Reshaping a Helical Minibinder Against a Beetle C-Type Lectin Domain

A leucine on a glutamate-rich helix marked the middle of the target site, on a C-type lectin domain-containing protein from Phyllotreta striolata. The binder was a 69-residue protein of three helices. Every structure and binding outcome described here was computed, not measured.

Target sequence: MHSFLAIFCLFVCLSWTEAKEVSQEFHKVQGVNKTYFIYPEKRNANDASILCGNNGLELLTINNDEETEEITLEVVSARNFNETFWTSGYYTLEMNWVWGSTNQPITYTNWGKGQPTDGIPNKDCILFTQEDYEGTWINADCQEEHVPICEQVIY

Starting binder: MTEEEKDKLEIWQTAKYARKNEAKGPNSPKAKWLQRRLNEAAEKGGLDLGKLDAFMEEMDKVMAEAIKK

The two are predicted to dock like this:
Amino acid sequence: MHSFLAIFCLFVCLSWTEAKEVSQEFHKVQGVNKTYFIYPEKRNANDASILCGNNGLELLTINNDEETEEITLEVVSARNFNETFWTSGYYTLEMNWVWGSTNQPITYTNWGKGQPTDGIPNKDCILFTQEDYEGTWINADCQEEHVPICEQVIY
Amino acid sequence: MTEEEKDKLEIWQTAKYARKNEAKGPNSPKAKWLQRRLNEAAEKGGLDLGKLDAFMEEMDKVMAEAIKK
């Protein structure tokens, strides 16, 4: 009985030591200036943002072609060709797109063909997806459930 | 999609980006990052990088057909 308890405690301690990092549930991919973290369960946009924040991360921003390429390769490497992913991008009452994680206006864009769609209410959040095997953006209802991607900037 | 097709797609996409970024600066951190990713993808997919040009020529045709749909 005591030997079994000692072995069990050792396993638990080893697991805790390894679990000091960002959640082991995430798929971590190292980019050039960012680390990307794909969470394997779908969330709505708000819950995706909360999930990232609870892990000391931010919901994805996409600021240039280099980041688009990194994220596209992350999706391909993870074999998620048909998935769509939450970003922190949203449409404000001031009628502009912003990154919710930084509160900065979106200046770089990579909208897919015919995107963003207007005239359809409640499509106020930005998804990253693939169009012809290239990463592009679509707008969608913020309450839809999609895969979160979190980021951490490497200084 | 089969695992072989997924491996080929990863090689193709990585090589496209690597070639694009090499033209901008072959020793940049981005170009080096892409070269490492390409080496890894080629190893996973069993492609000898000495045959990359022929592979890309064929894959460009395959992907052009797929995109037309």
């Amino acid at each position: 009985m005591h030997s079994f308890l000692a072995i069990f405690c050792l396993f638990v301690c080893l697991s805790w030591t390894e679990a000091k990092e960002v959640s082991q549930e995430f798929h971590k991919v190292q980019g050039v200036n960012k680390t990307y973290f794909i969470y394997p369960e779908k969330r709505n946009a708000n819950d995706a943002s909360i999930l990232c924040g609870n892990n000391g991360l931010e919901l994805l921003t996409i600021n240039n072609d280099e980041e688009t390429e990194e994220i596209t390769l992350e999706v391909v490497s993870a074999r998620n060709f048909n998935e769509t992913f939450w970003t922190s991008g949203y449409y404000t009452l001031e009628m502009n797109w912003v990154w919710g994680s930084t509160n900065q206006p979106i200046t770089y864009t990579n909208w897919g063909k015919g995107q963003p769609t207007d005239g359809i209410p409640n499509k106020d959040c930005i998804l990253f997806t693939q169009e012809d095997y290239e990463g592009t953006w679509i707008n969608a209802d913020c309450q839809e459930e999609h895969v979160p991607i979190c980021e951490q900037v490497i200084y | 999609m089969t695992e072989e097709e997924k491996d080929k797609l990863e090689i193709w996409q990585t090589a496209k980006y690597a070639r694009k970024n090499e033209a901008k600066g072959p020793n940049s951190p981005k170009a080096k990052w892409l070269q490492r990713r390409l080496n890894e993808a080629a190893e996973k997919g069993g492609l000898d990088l000495g045959k990359l040009d022929a592979f890309m020529e064929e894959m460009d045709k395959v992907m052009a057909e797929a995109i037309k749909k």

Each trial was compared with the working design, the best binder up to that point. The first put asparagine in place of Lys30 and glutamine in place of Trp33 on binder helix 2. The lysine had contacted target Val32, Glu66 and Glu69, while the tryptophan lay against Gly31, Val32, Glu70 and Leu73. Adding these changes was predicted to weaken binding. Binder Gln33 only grazed the target, suggesting that the ring was missed, although neither change was tested alone.

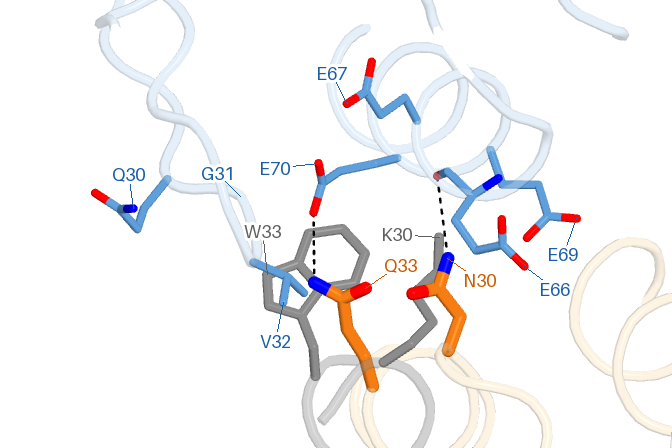
Asparagine in place of Lys30 and glutamine in place of Trp33 (old side chains gray, new orange), near target Val32, Glu66 and Glu70 (blue). In every panel, a dashed line is a polar contact in that particular model; only those that persist from model to model count as bonds in the text.

Trial 2 put arginine in place of both Leu34, which brushed target Leu73, and Ala66, which had no lasting contact. So altered, the binder was expected to bind less readily. Its Arg34 paired with target Glu69, but the pose shifted and helix 1 lost packing against target Val76, Ser77 and Phe81, perhaps outweighing the new salt bridge.

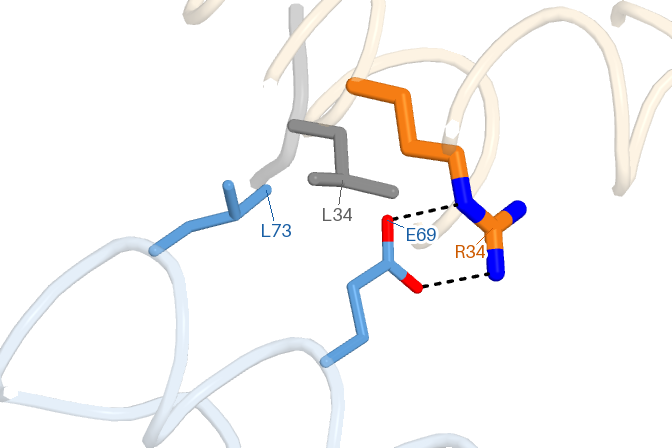
Arginine in place of Leu34, near target Glu69 and Leu73.

Trial 3 put lysine in place of Tyr17, a helix 1 residue that rested on target Glu69, Thr72 and Leu73 and hydrogen-bonded to Glu134. The change severely compromised predicted affinity. No reliable pose emerged; apparently a positive charge could not replace the ring, even among acidic neighbors.

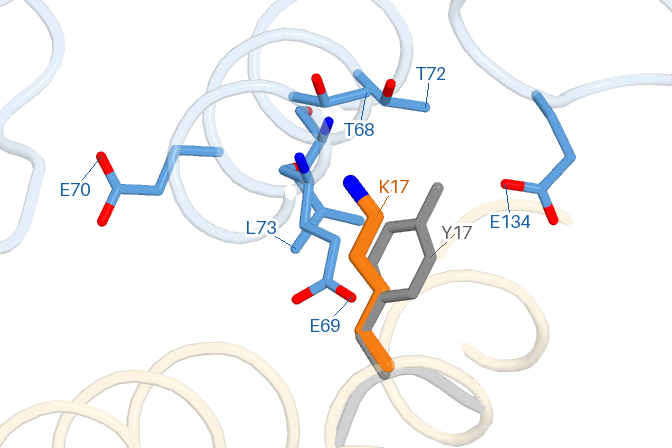
Lysine in place of Tyr17, overlaid on the earlier pose near target Glu69, Leu73 and Glu134.

Trial 4 put phenylalanine in place of the same Tyr17, removing the hydroxyl that reached target Glu134. This variant's computed affinity sank below the working design's. The ring still met target Glu69, Thr72 and Leu73, so the lost hydrogen bond was the likely cost.

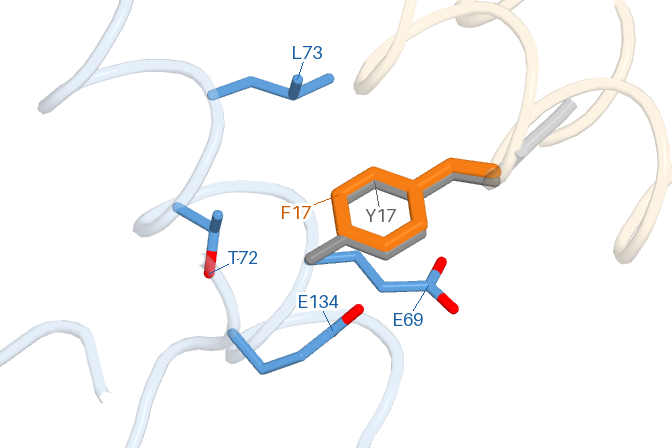
Phenylalanine in place of Tyr17, near target Thr72, Leu73 and Glu134.

Trial 5 put tyrosine in place of Arg37, which hydrogen-bonded to the backbone of target Leu73, and arginine in place of Lys44, near target Arg79. Together they were predicted to make binding far weaker. Without a trustworthy pose, the loss could not be traced to either.

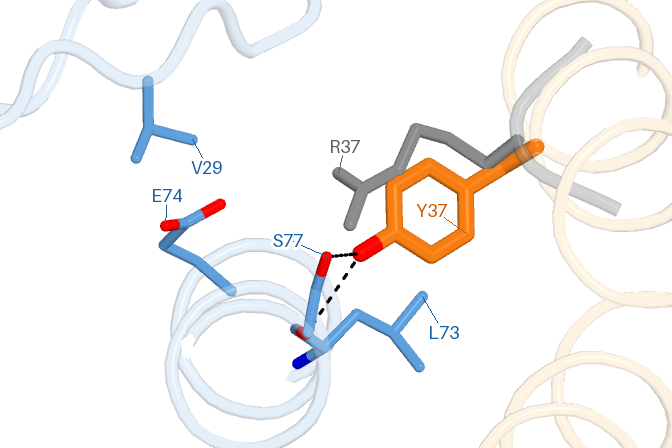
Tyrosine in place of Arg37, near target Leu73, Glu74 and Ser77.

Trial 6 combined lysine in place of Tyr17 with glutamate in place of Leu9, which touched target Phe81 and Tyr133. The modelled binder now bound far less readily and could not be placed reliably. Lysine alone had done likewise, leaving the glutamate's effect unknown.

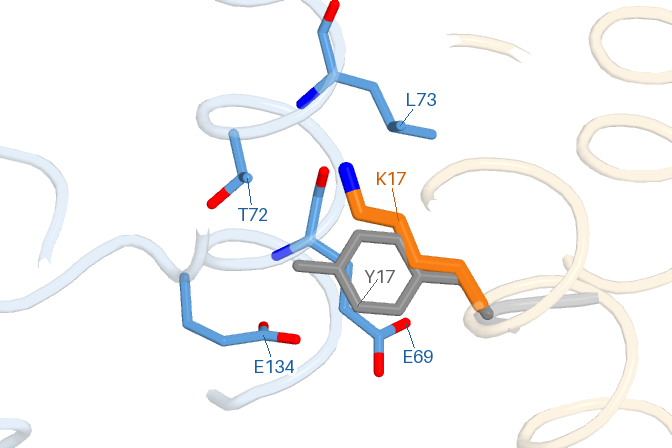
Lysine in place of Tyr17, overlaid on the earlier pose near target Thr72, Leu73 and Glu134.

Trial 7 put phenylalanine in place of Leu34, at the edge of target Leu73. The change boosted predicted affinity and entered the working design. The ring lay against target Glu69 and Leu73, probably filling space that leucine had left open.

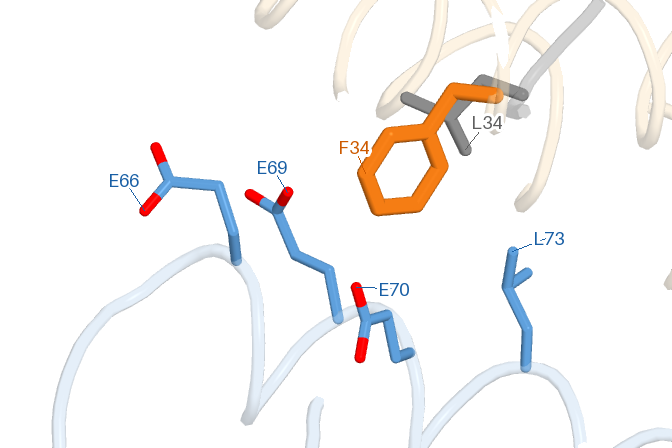
Phenylalanine in place of Leu34, near target Glu69 and Leu73.

Trial 8 put glutamate in place of Met63, which leaned on target Tyr133 from helix 3. The variant's computed affinity fell far below the working design's. No dependable pose was found; a carboxylate presumably suited the aromatic surface poorly.

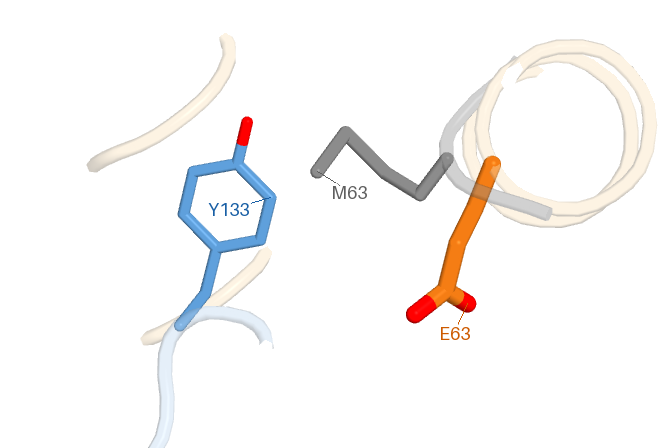
Glutamate in place of Met63, overlaid on the earlier pose near target Tyr133.

Trial 9 put asparagine in place of both Gln13 and Arg37. The glutamine had touched target Leu73 and hydrogen-bonded to the backbone of Tyr133, while the arginine now only grazed Glu74. Adding the pair was expected to weaken binding greatly. The pose was uncertain, but a shorter amide at position 13 may have fallen short of the target backbone.

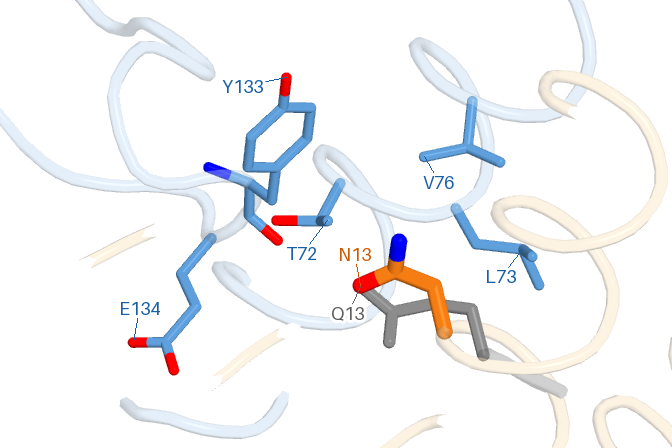
Asparagine in place of Gln13, near target Leu73, Tyr133 and Glu134.

Trial 10 put alanine in place of Lys20, which formed salt bridges with target Asp65 and Glu69, and threonine in place of Ile67, which touched target Asp132 and Tyr133. This binder was predicted to bind much less readily. It had no convincing pose, and losing either the charge or the nonpolar bulk could have been responsible.

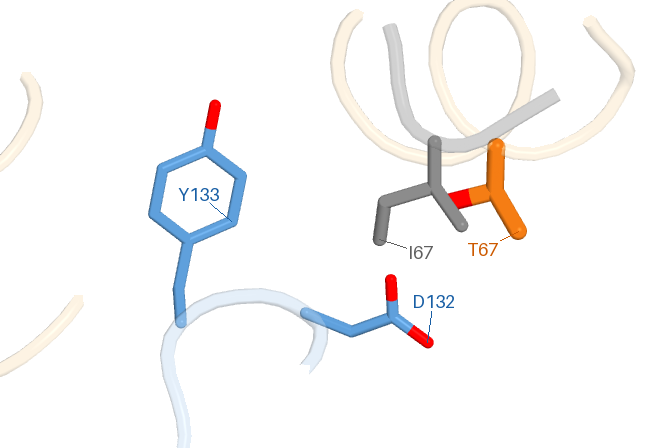
Threonine in place of Ile67, overlaid on the earlier pose near target Asp132 and Tyr133.

Trial 11 put glutamine in place of Phe34, the ring against target Glu69 and Leu73. The change sharply reduced computed affinity and left the pose unresolved. Like arginine earlier, glutamine seemed too polar for this position.

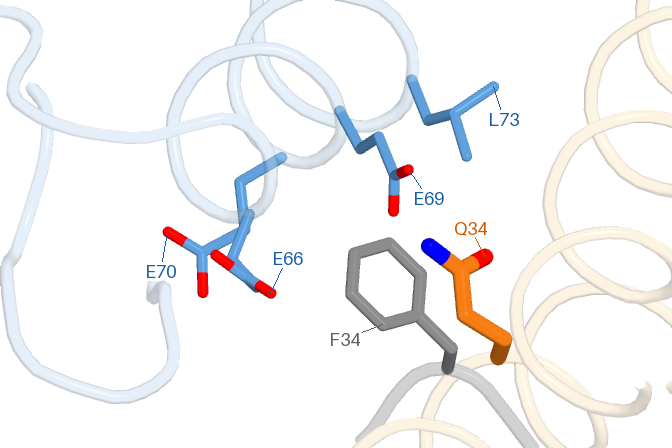
Glutamine in place of Phe34, near target Glu69, Glu70 and Leu73.

Trial 12 put phenylalanine in place of Met63, beside target Tyr133, and lysine in place of Glu65, which had no regular partner on the target. Predicted affinity stayed about level, and the working design was retained. Binder Phe63 also rested on target Tyr133, suggesting that another large nonpolar side chain could serve there.

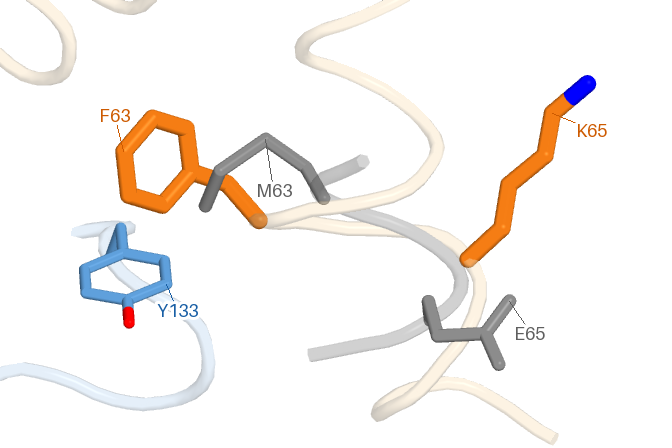
Phenylalanine in place of Met63 and lysine in place of Glu65, with target Tyr133.

Trial 13 put serine in place of Met1, which touched target Phe81, and tyrosine in place of Arg37, near target Glu74. Adding both was predicted to make binding much weaker, and no reliable pose resulted. Tyrosine at position 37 had now featured in two large losses, though never alone.

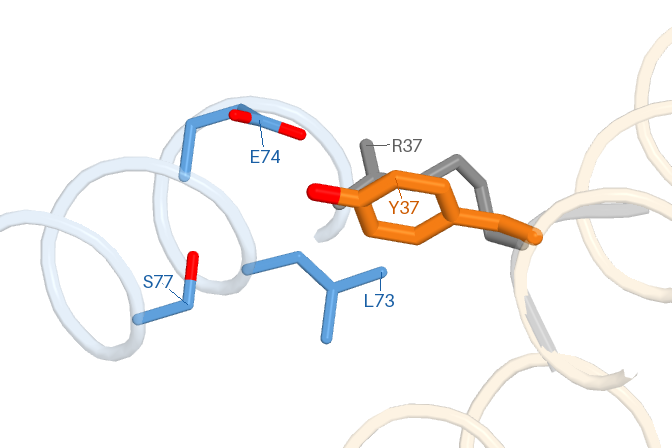
Tyrosine in place of Arg37, overlaid on the earlier pose near target Leu73, Glu74 and Ser77.

Trial 14 put glutamine in place of Lys30, which touched target Val32 and paired with Glu66, and arginine in place of Gln35, which made no lasting contact. The modelled binder now bound more readily, and both changes were carried forward. Its Gln30 kept the packing without the salt bridge, its Phe34 reached target Glu70, and its Arg35 stayed free. These contacts did not clearly explain the gain.

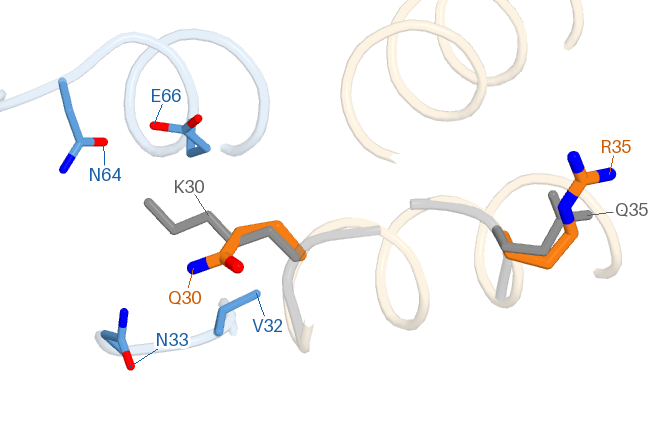
Glutamine in place of Lys30 and arginine in place of Gln35, with target Val32 and Glu66.

Trial 15 put tryptophan in place of Lys6, which skimmed target Ser77 and Arg79, and leucine back in place of Phe34, which covered target Glu69, Glu70 and Leu73. The pair raised predicted affinity and joined the working design. Binder Trp6 lay against target Arg79 and Phe81, while Leu34 made little contact. A broad ring plausibly suited that target loop better than a positive lysine, although this change was not isolated.

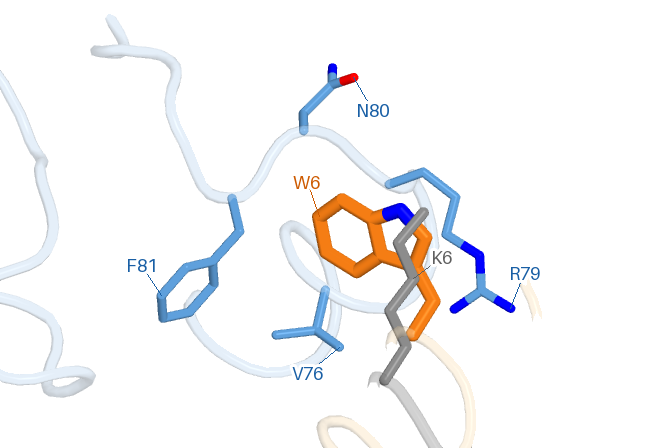
Tryptophan in place of Lys6, near target Arg79 and Phe81.

Trial 16 put glycine in place of Ala66, which lightly touched target Tyr133. The variant's computed affinity dropped below the working design's. That contact faded, as did a distant salt bridge from binder Lys24 to target Glu66. Glycine may have loosened helix 3.

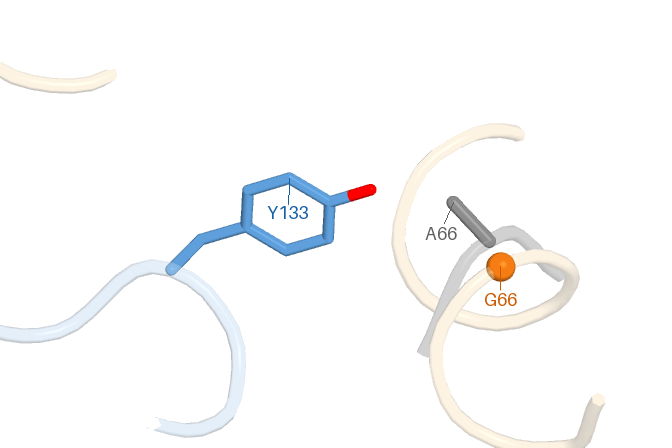
Glycine in place of Ala66, near target Tyr133.

Trial 17 put proline in place of Lys16 and aspartate in place of Lys24, the respective salt-bridge partners of target Glu134 and Glu66. Adding these was expected to weaken binding severely. No credible pose remained. Proline could have distorted helix 1, and aspartate could have been repelled by the acidic surface.

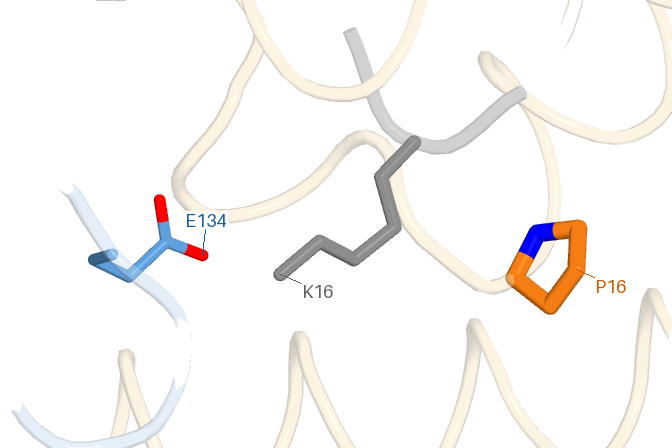
Proline in place of Lys16, overlaid on the earlier pose near target Glu134.

Trial 18 put isoleucine in place of Gln13, which hydrogen-bonded to the backbone of target Tyr133, and glutamate in place of binder Gln30, which hydrogen-bonded to target Glu69 and the backbone of Glu66. The binder was then predicted to bind far less readily. Its Ile13 touched target Leu73 and its Glu30 touched target Glu66, but those hydrogen bonds were gone, probably because neither side chain could donate them.

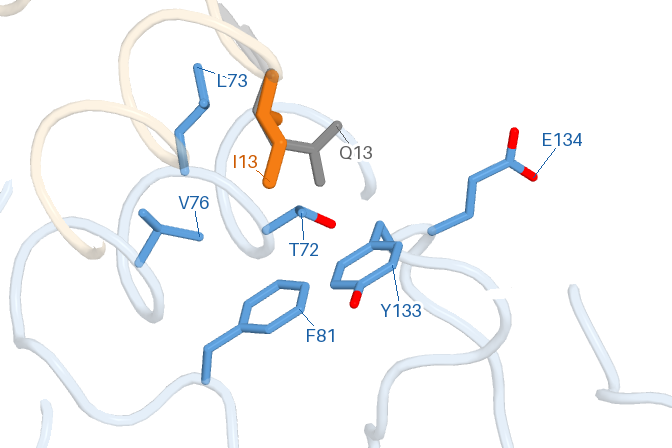
Isoleucine in place of Gln13, near target Leu73, Val76 and Tyr133.

The best design overall came from trial 15 and was predicted to bind far better than the start. It carried tryptophan in place of Lys6, glutamine in place of Lys30 and arginine in place of Gln35.

Final binder: MTEEEWDKLEIWQTAKYARKNEAKGPNSPQAKWLRRRLNEAAEKGGLDLGKLDAFMEEMDKVMAEAIKK

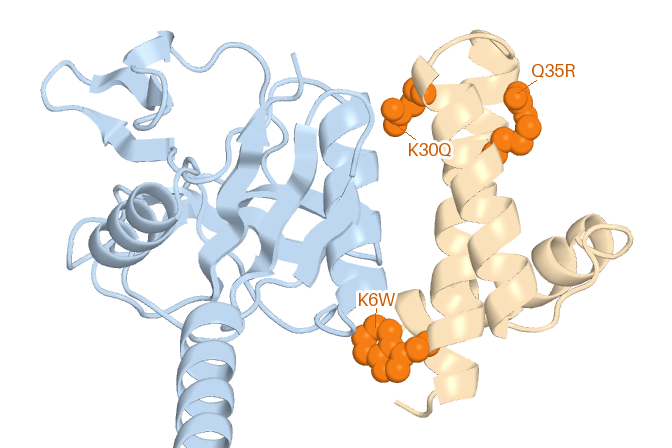
The final complex, with the target pale blue, the binder pale orange, and binder Trp6, Gln30 and Arg35 as orange spheres.

At the center of the interface, the predictions favored binder Tyr17 and Trp33 around target Leu73, with the tyrosine hydroxyl reaching target Glu134. Nearby position 34 suited a nonpolar residue: phenylalanine helped on its own, though the best design had leucine. Binder Trp6, Leu9, Met63 and Ile67 supplied nonpolar cover for target Phe81 and Tyr133.

The favored designs also offered hydrogen-bond donors at binder positions 13 and 30, lysines at 16, 20 and 24 facing target glutamates, and acidic residues at 3, 7 and 10 facing target Arg79, although none of these was tested singly. The predictions disfavored lysine at 17, polar side chains at 34, glutamate at 63 and glycine at 66. Less certainly, since the evidence came from paired changes, they also disfavored tyrosine at 37, proline at 16 and new negative charges facing the target's acidic helix.